Biochemist: The surface this nanobody covers is mostly helical and rich in charged side chains, with a loop at one edge. It belongs to an ArpU family transcriptional regulator from Peribacillus.

The target sequence is: MKENQPQFTEKEIHKLVIAELRKYKVLKIQLANLKERNRAGMSDLFPIIRERDEKNYLKVNQIERAIEESLDTLERELIEKKYLSTQDPTDLEVYLEMGIKKAKYYAKKKEALNSIATALGMI

The starting nanobody is: QVQLVESGGGLVQAGGSLRLSCAASGFTLDGGVLRWYRQAPGKEREWVAAIMLLFDNTYYADSVKGRFTISRDNAKNTVYLQMNSLKPEDTAVYYCNVKPGFFSSDGESYWGQGTQVTVSA

Predicted starting complex, target first:
């Protein structure tokens, strides 16, 4: 028997992917701070903290694998410039910097977000 | 002066192995991402592999999984690409690219000059 699940529109799925990319940025900062403390010999030794760090490593690895292994070169550049920058560029600024036309940019953006969604098991 | 230099390319028979080096000078390979690309004559540049330098997580294109392995030597500020079971279709100029910094898209990206790999049948 096939289970019925709530359907998400493509737009809703893309919003979820973008949210995961923003979480990834935060998680990477947290892990980098932990690595800095470990290098200084001030590691966190409590089991709860270690368990949270393992979950954070897994999420970071999952996002990185999706970006590196599920996207073509142009899609990866697009995702990195649009969503993984500390700047908040517009779509126009990104496709002008990339040197590609508007129609190609939005086609690649759609493909990239769908590929990441698939890699993350959202669709 | 900031510089990336690839080396270790050459001519090898199919089934052979080569190890490429990407050595950085003027900055430390301690954050960001280092990616290997390759470009055969008349073709577009193709992503091959990547290492996320903060935690040394590695990723590979399907065409090279199981044959190519990234490793690194922090004392030499160098990343290696071990290429085993080489095929004629691996023939290309290989480039390393580094996006240093905390986030991969922030700051300048650096390219090396490339090193030729030729795999004879």

Structural biologist: Numbering is sequential along each chain, rather than by an antibody scheme. All the structures and outcomes here are a model's predictions, not laboratory measurements.

Biochemist: What does the first step, Ser105→Glu in the binder's CDR3, do?

Structural biologist: It makes binding less likely, by the model. Serine hydrogen-bonds to the target backbone at Glu80, Leu84 and Ser85, whereas the variant has no reliable pose. A longer, acidic side chain may be unwelcome beside Glu80.

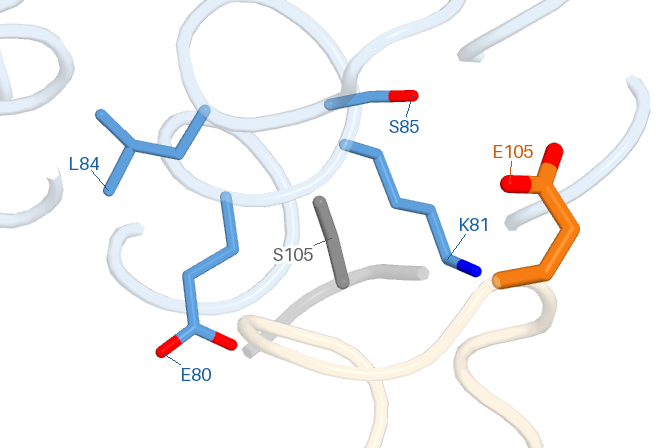
Ser105→Glu on the earlier pose, with the old side chain gray, the new one orange, and target Glu80, Leu84 and Ser85 blue. Dashes in these pictures mark polar contacts in a single prediction; only those that persist from model to model count as bonds in the text.

Biochemist: And Tyr59→Lys in CDR2, with Ser105→Asn?

Structural biologist: The model rates this less likely to bind. Tyr59 lies against target Glu64, Arg65, Glu68 and Glu69, hydrogen-bonding to Glu64. Lysine may not replace that broad ring, but the pose is uncertain and either mutation could be responsible.

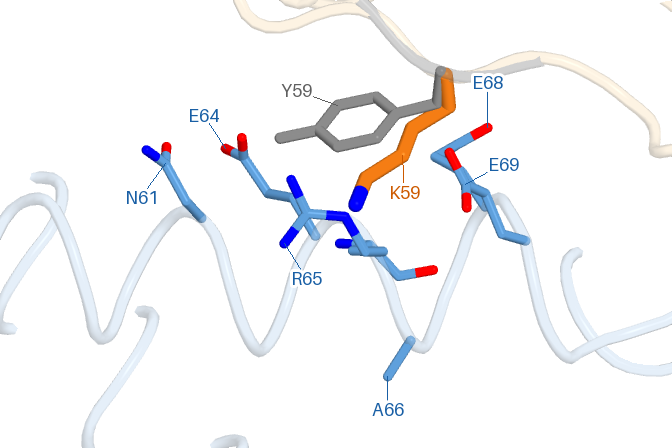
Tyr59→Lys on the earlier pose, near target Glu64, Arg65, Glu68 and Glu69.

Biochemist: What about Phe55→Trp in CDR2, with Ser105→Lys?

Structural biologist: Predicted binding becomes far less likely. Phe55 rests on target Leu31, Lys35 and Tyr57, where tryptophan might be too bulky. With two changes and no trustworthy pose, that is a guess.

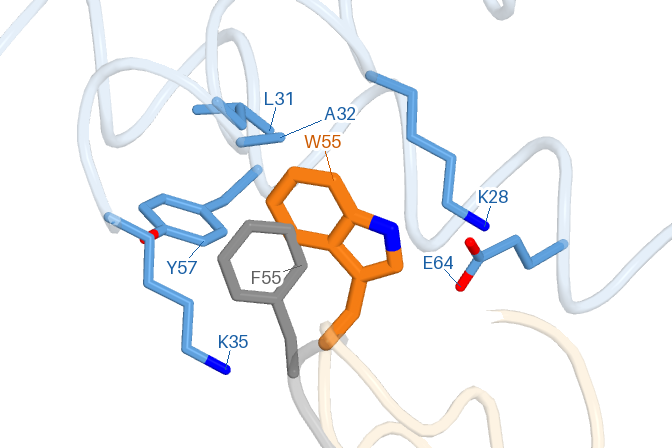
Phe55→Trp on the earlier pose, near target Leu31, Lys35 and Tyr57.

Biochemist: Next is Met52→Tyr in CDR2.

Structural biologist: That is far more likely to bind, by the model, and becomes the best design so far. Tyrosine keeps methionine's packing against target Glu64 and Glu68 and adds a hydrogen bond to Glu68, as does the binder's Trp47. A ring tipped with a hydroxyl seems well suited to this acidic patch.

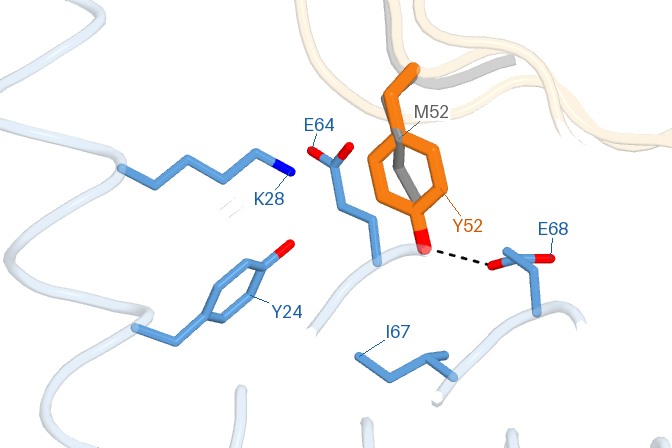
Met52→Tyr beside target Glu64, Ile67 and Glu68.

Biochemist: Building on that, Leu54→Met and Tyr59→Asn, both in CDR2?

Structural biologist: The modelled chance of binding falls sharply, and no dependable pose emerges. Leu54 had been touching target Leu31 and Ala32, while Tyr59 hydrogen-bonded to Asn61 and Glu64. Losing that ring's wide coverage is a plausible cause, though it isn't isolated.

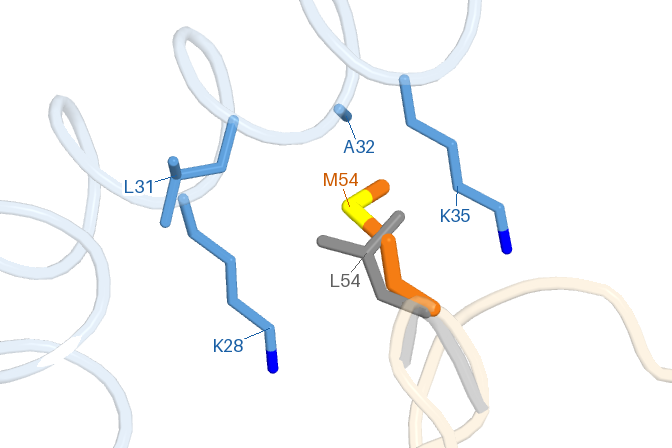
Leu54→Met on the earlier pose, near target Leu31, Ala32 and Lys35.

Biochemist: How does Ala50→Asn in CDR2 fare?

Structural biologist: It is much less likely to bind, the model says. Alanine sits against target Glu68, which the binder's Arg35, Trp47 and Tyr52 also surround. The variant can't be placed with confidence, perhaps because asparagine needs more room.

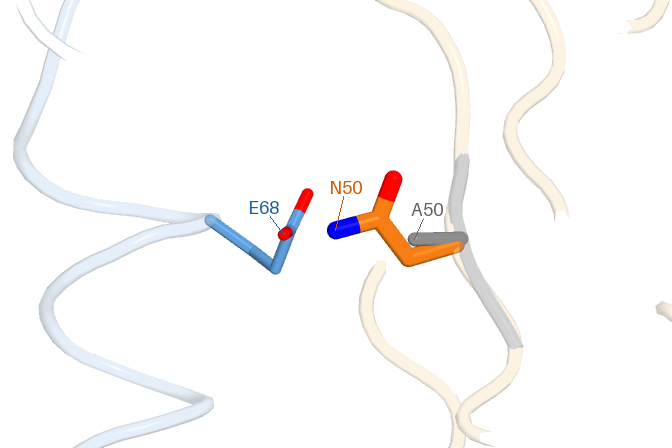
Ala50→Asn on the earlier pose, near target Glu68.

Biochemist: And Arg35→Asn in the binder's CDR1?

Structural biologist: Binding is far less likely in this prediction, with no settled pose. Arginine forms salt bridges to target Glu68 and Glu80, despite lying near the positive Arg76. Short, neutral asparagine presumably cannot span the two acids.

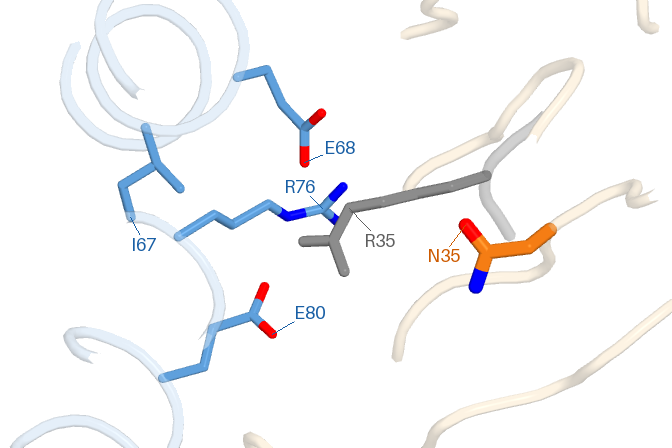
Arg35→Asn with target Glu68, Arg76 and Glu80.

Biochemist: What of Ala50→Ser with Phe103→Tyr in CDR3?

Structural biologist: The model finds it about as likely to bind, so neither is kept. Little serine fits and hydrogen-bonds to target Glu68, but the binder's Trp47 loses its own bond there. Tyr103 gives up phenylalanine's packing on target Lys25 and Lys28 and only grazes Thr86. Gains and losses may cancel.

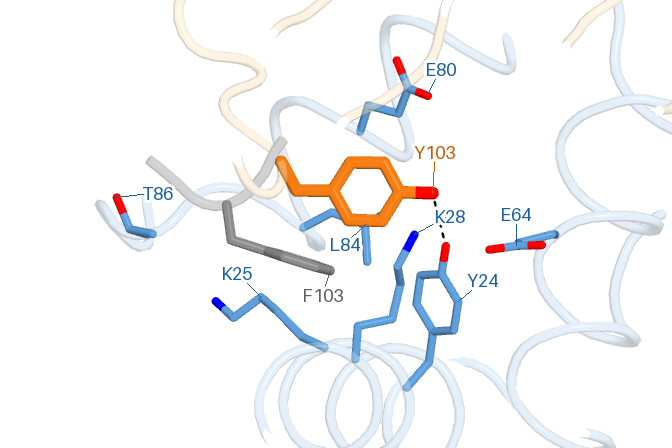
Phe103→Tyr near target Lys25, Lys28 and Thr86.

Biochemist: Then Leu54→Asp, with Gly101→Asp in CDR3?

Structural biologist: This pair is more likely to bind, by the model, and both carry forward. Asp54 trades leucine's contacts with target Leu31 and Ala32 for a salt bridge to Lys28, although Glu64 is close. Asp101 brushes the same lysine, where glycine had no steady contact. Charge pairing probably helps, but the credit can't be divided.

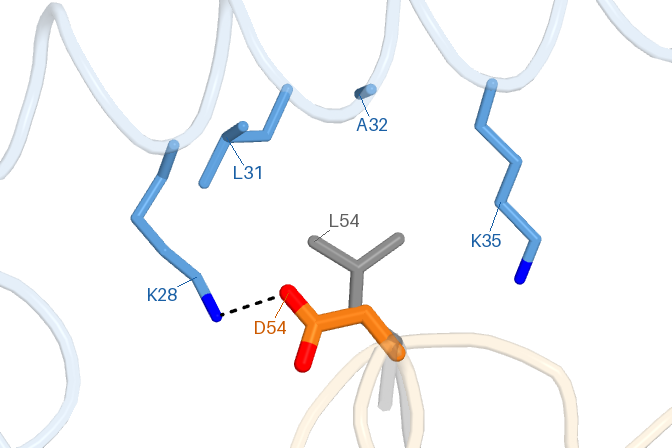
Leu54→Asp beside target Lys28, Leu31 and Ala32.

Biochemist: What happens with Asp106→Ser and Ser109→Asn in CDR3?

Structural biologist: The predicted likelihood of binding is essentially unchanged, and they aren't adopted. Neither position holds a steady target contact in this design, before or after.

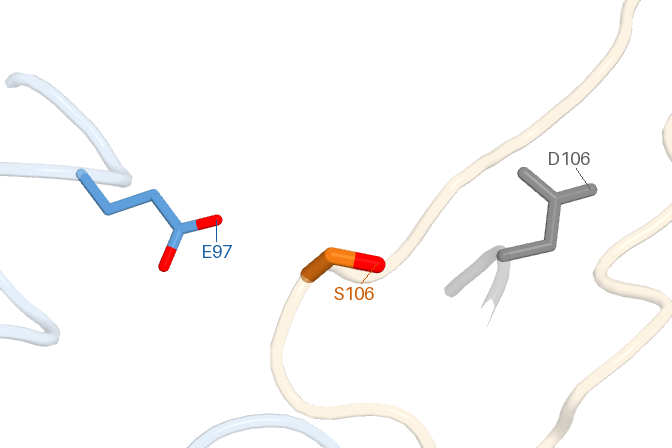
Asp106→Ser with target Glu97, the earlier binder overlaid on the new pose.

Biochemist: And Gly31→Thr in CDR1, with Phe102→Leu in CDR3?

Structural biologist: Together they make binding more likely in the model, giving the best design so far. Binder position 31 has no steady contact either way. Phe102 packed against target Lys25, Lys28, Ile29 and Leu84, whereas leucine only skims Tyr24, Glu80, Leu84 and Ser85. Elsewhere, binder Phe55 gains contact with target Lys35, and binder Asn57 bonds to target Asn61. The nanobody may seat better, though the mutated residues' own contacts don't explain the gain.

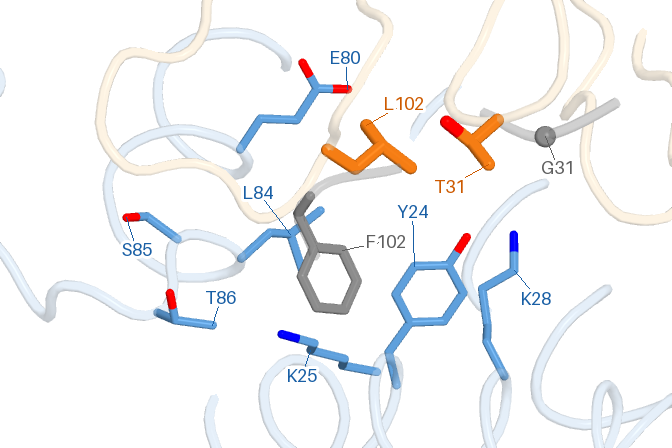
Phe102→Leu and Gly31→Thr, with target Tyr24, Lys28, Glu80 and Leu84.

Biochemist: What does Ser105→Gln do to that design?

Structural biologist: It is about equally likely to bind, by the model, so serine stays. The position now rests against target Gln87, and glutamine does the same. The binder's Asp106 gains a backbone hydrogen bond to target Lys81, without evident benefit.

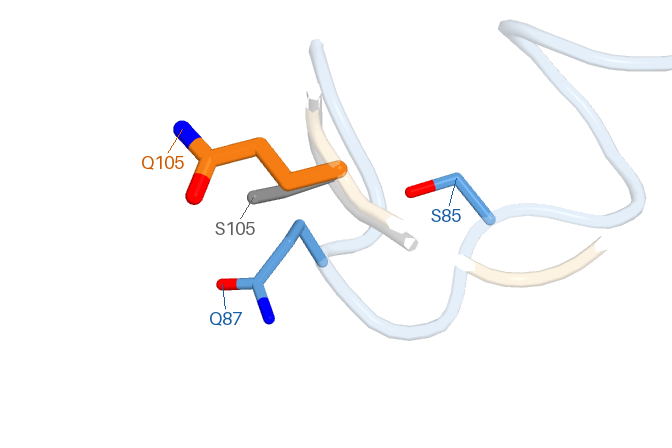
Ser105→Gln near target Ser85 and Gln87.

Biochemist: How about Tyr52→Met with Ser105→Asp?

Structural biologist: The model considers binding much less likely and offers no firm pose. Methionine cannot supply tyrosine's hydrogen bond to target Glu68, consistent with the earlier single mutation. Replacing the serine beside target Gln87 with an acid may also contribute.

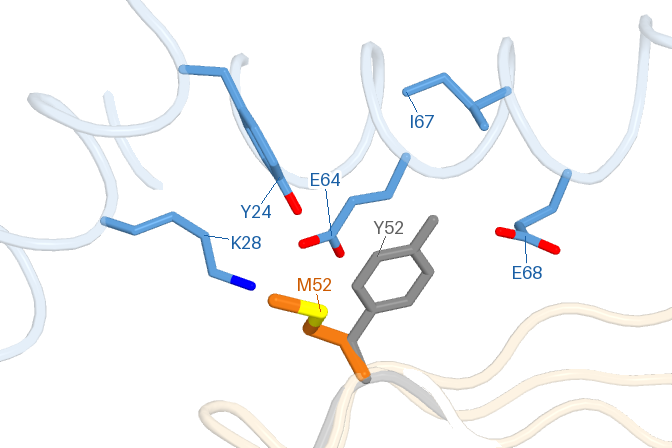
Tyr52→Met on the earlier pose, near target Glu64 and Glu68.

Biochemist: And Asp54→Tyr with Leu102→Phe?

Structural biologist: That combination is far less likely to bind, as modelled. Tyr54 leans on target Lys35 but forfeits the salt bridge to Lys28. Phe102 presses against target Tyr24, Lys28 and Leu84, while the binder's Phe103 moves off Tyr24 and Leu84. Both the lost charge pair and the shifted loop could matter.

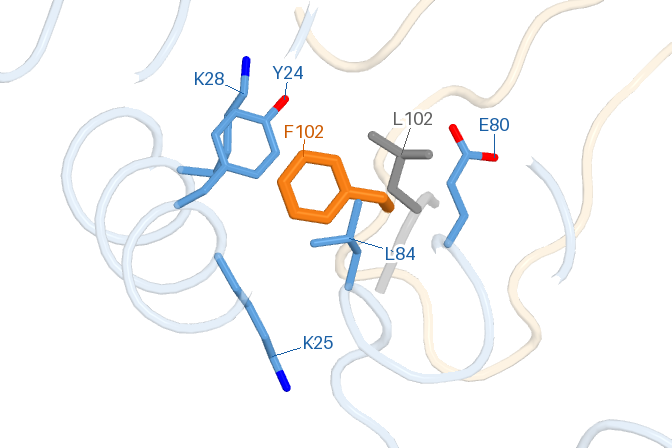
Leu102→Phe among target Tyr24, Lys28 and Leu84.

Biochemist: What about the binder's Arg35→Lys?

Structural biologist: By the model, it is less likely to bind. Lysine keeps the salt bridges to target Glu68 and Glu80 but loses the packing on Glu68 and Arg76. The binder's Trp47 and Lys99 also lose their bonds to Glu68 and Glu80, respectively. Arginine's broad, flat tip seems to support this network in a way charge alone cannot.

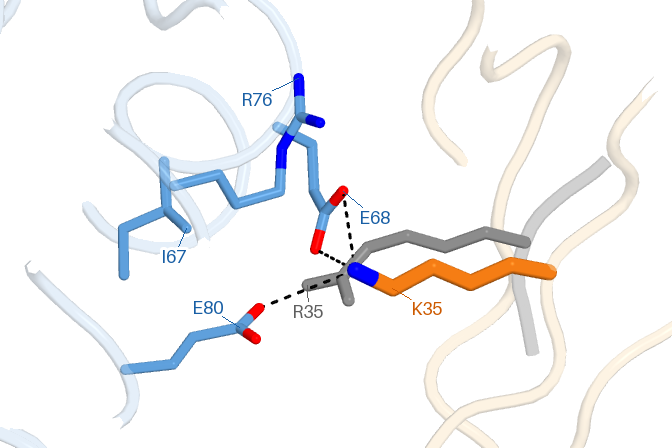
Arg35→Lys with target Glu68, Arg76 and Glu80.

Biochemist: And Leu102→Phe by itself?

Structural biologist: The computed chance of binding drops. Phenylalanine sits firmly against target Tyr24, Glu80 and Leu84, which leucine only skims, so added contact is no guarantee of improvement. This isolates a preference for leucine here, though the contacts don't reveal why.

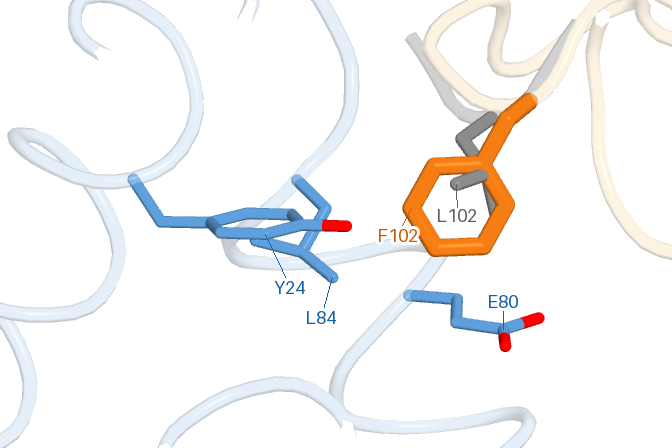
Leu102→Phe beside target Tyr24, Glu80 and Leu84.

Biochemist: What about Tyr52→Arg with Asp54→Gln?

Structural biologist: The model makes this far less likely to bind. Arg52 forms salt bridges with target Glu64, Glu68 and Glu80, but Gln54 reduces the Lys28 salt bridge to a hydrogen bond. Binder Trp47 and Asn57 lose their bonds to Glu68 and Glu64, respectively. Arginine may compete for acids that already have partners, though either mutation could be at fault.

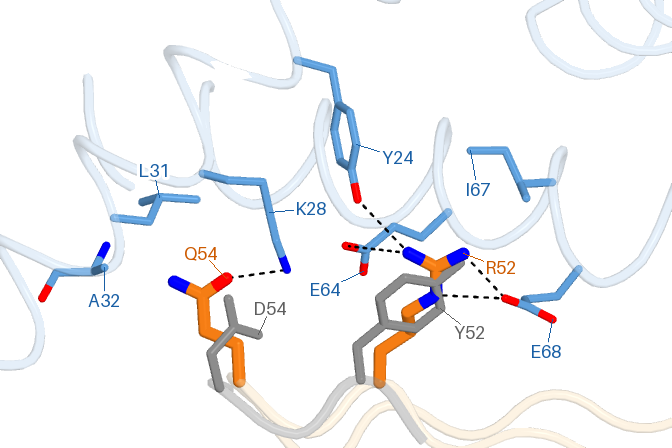
Tyr52→Arg and Asp54→Gln near target Lys28, Glu64 and Glu68.

Biochemist: Which design comes out best overall?

Structural biologist: The one with Gly31→Thr, Met52→Tyr, Leu54→Asp, Gly101→Asp and Phe102→Leu. By the model, it is far more likely to bind than the starting nanobody, and its interface is confidently predicted.

Its sequence is: QVQLVESGGGLVQAGGSLRLSCAASGFTLDTGVLRWYRQAPGKEREWVAAIYLDFDNTYYADSVKGRFTISRDNAKNTVYLQMNSLKPEDTAVYYCNVKPDLFSSDGESYWGQGTQVTVSA

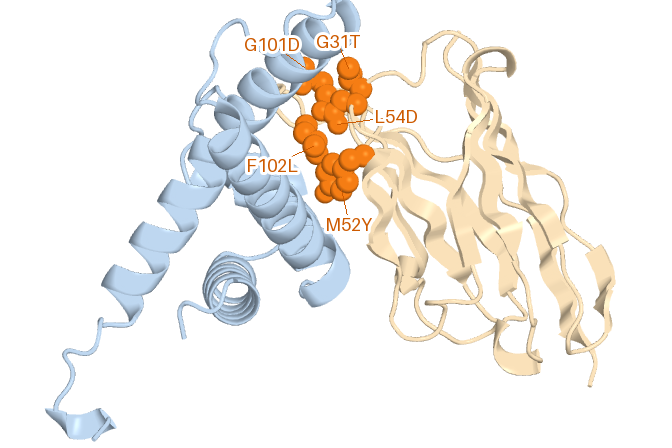
The final complex, with the target pale blue, the binder pale orange and the side chains that differ from the start as orange spheres.

Biochemist: So what does this target want from a binder?

Structural biologist: The predictions favor a close fit around the target's Glu64, Glu68 and Glu80. On the binder, that means arginine at 35 bridging Glu68 and Glu80, Trp47 and Tyr52 hydrogen-bonding to Glu68, and a small residue at 50. Binder Asn57 and Tyr59 engage target Asn61 and Glu64, while binder Lys65 and Lys99 pair with target Glu69 and Glu80.

Toward the edges, they favor aspartate at binder position 54 facing target Lys28, and leucine at 102. Binder Phe55 covers target Leu31, Ala32 and Lys35, and Phe103 lies against Tyr24, Lys25 and Leu84.

They argue against replacing the binder's Arg35, even with lysine, and against asparagine at 50, methionine at 52, phenylalanine at 102 or glutamate at 105. Replacing Asp54, Phe55 or Tyr59 also looks risky, though that evidence comes only from paired mutations.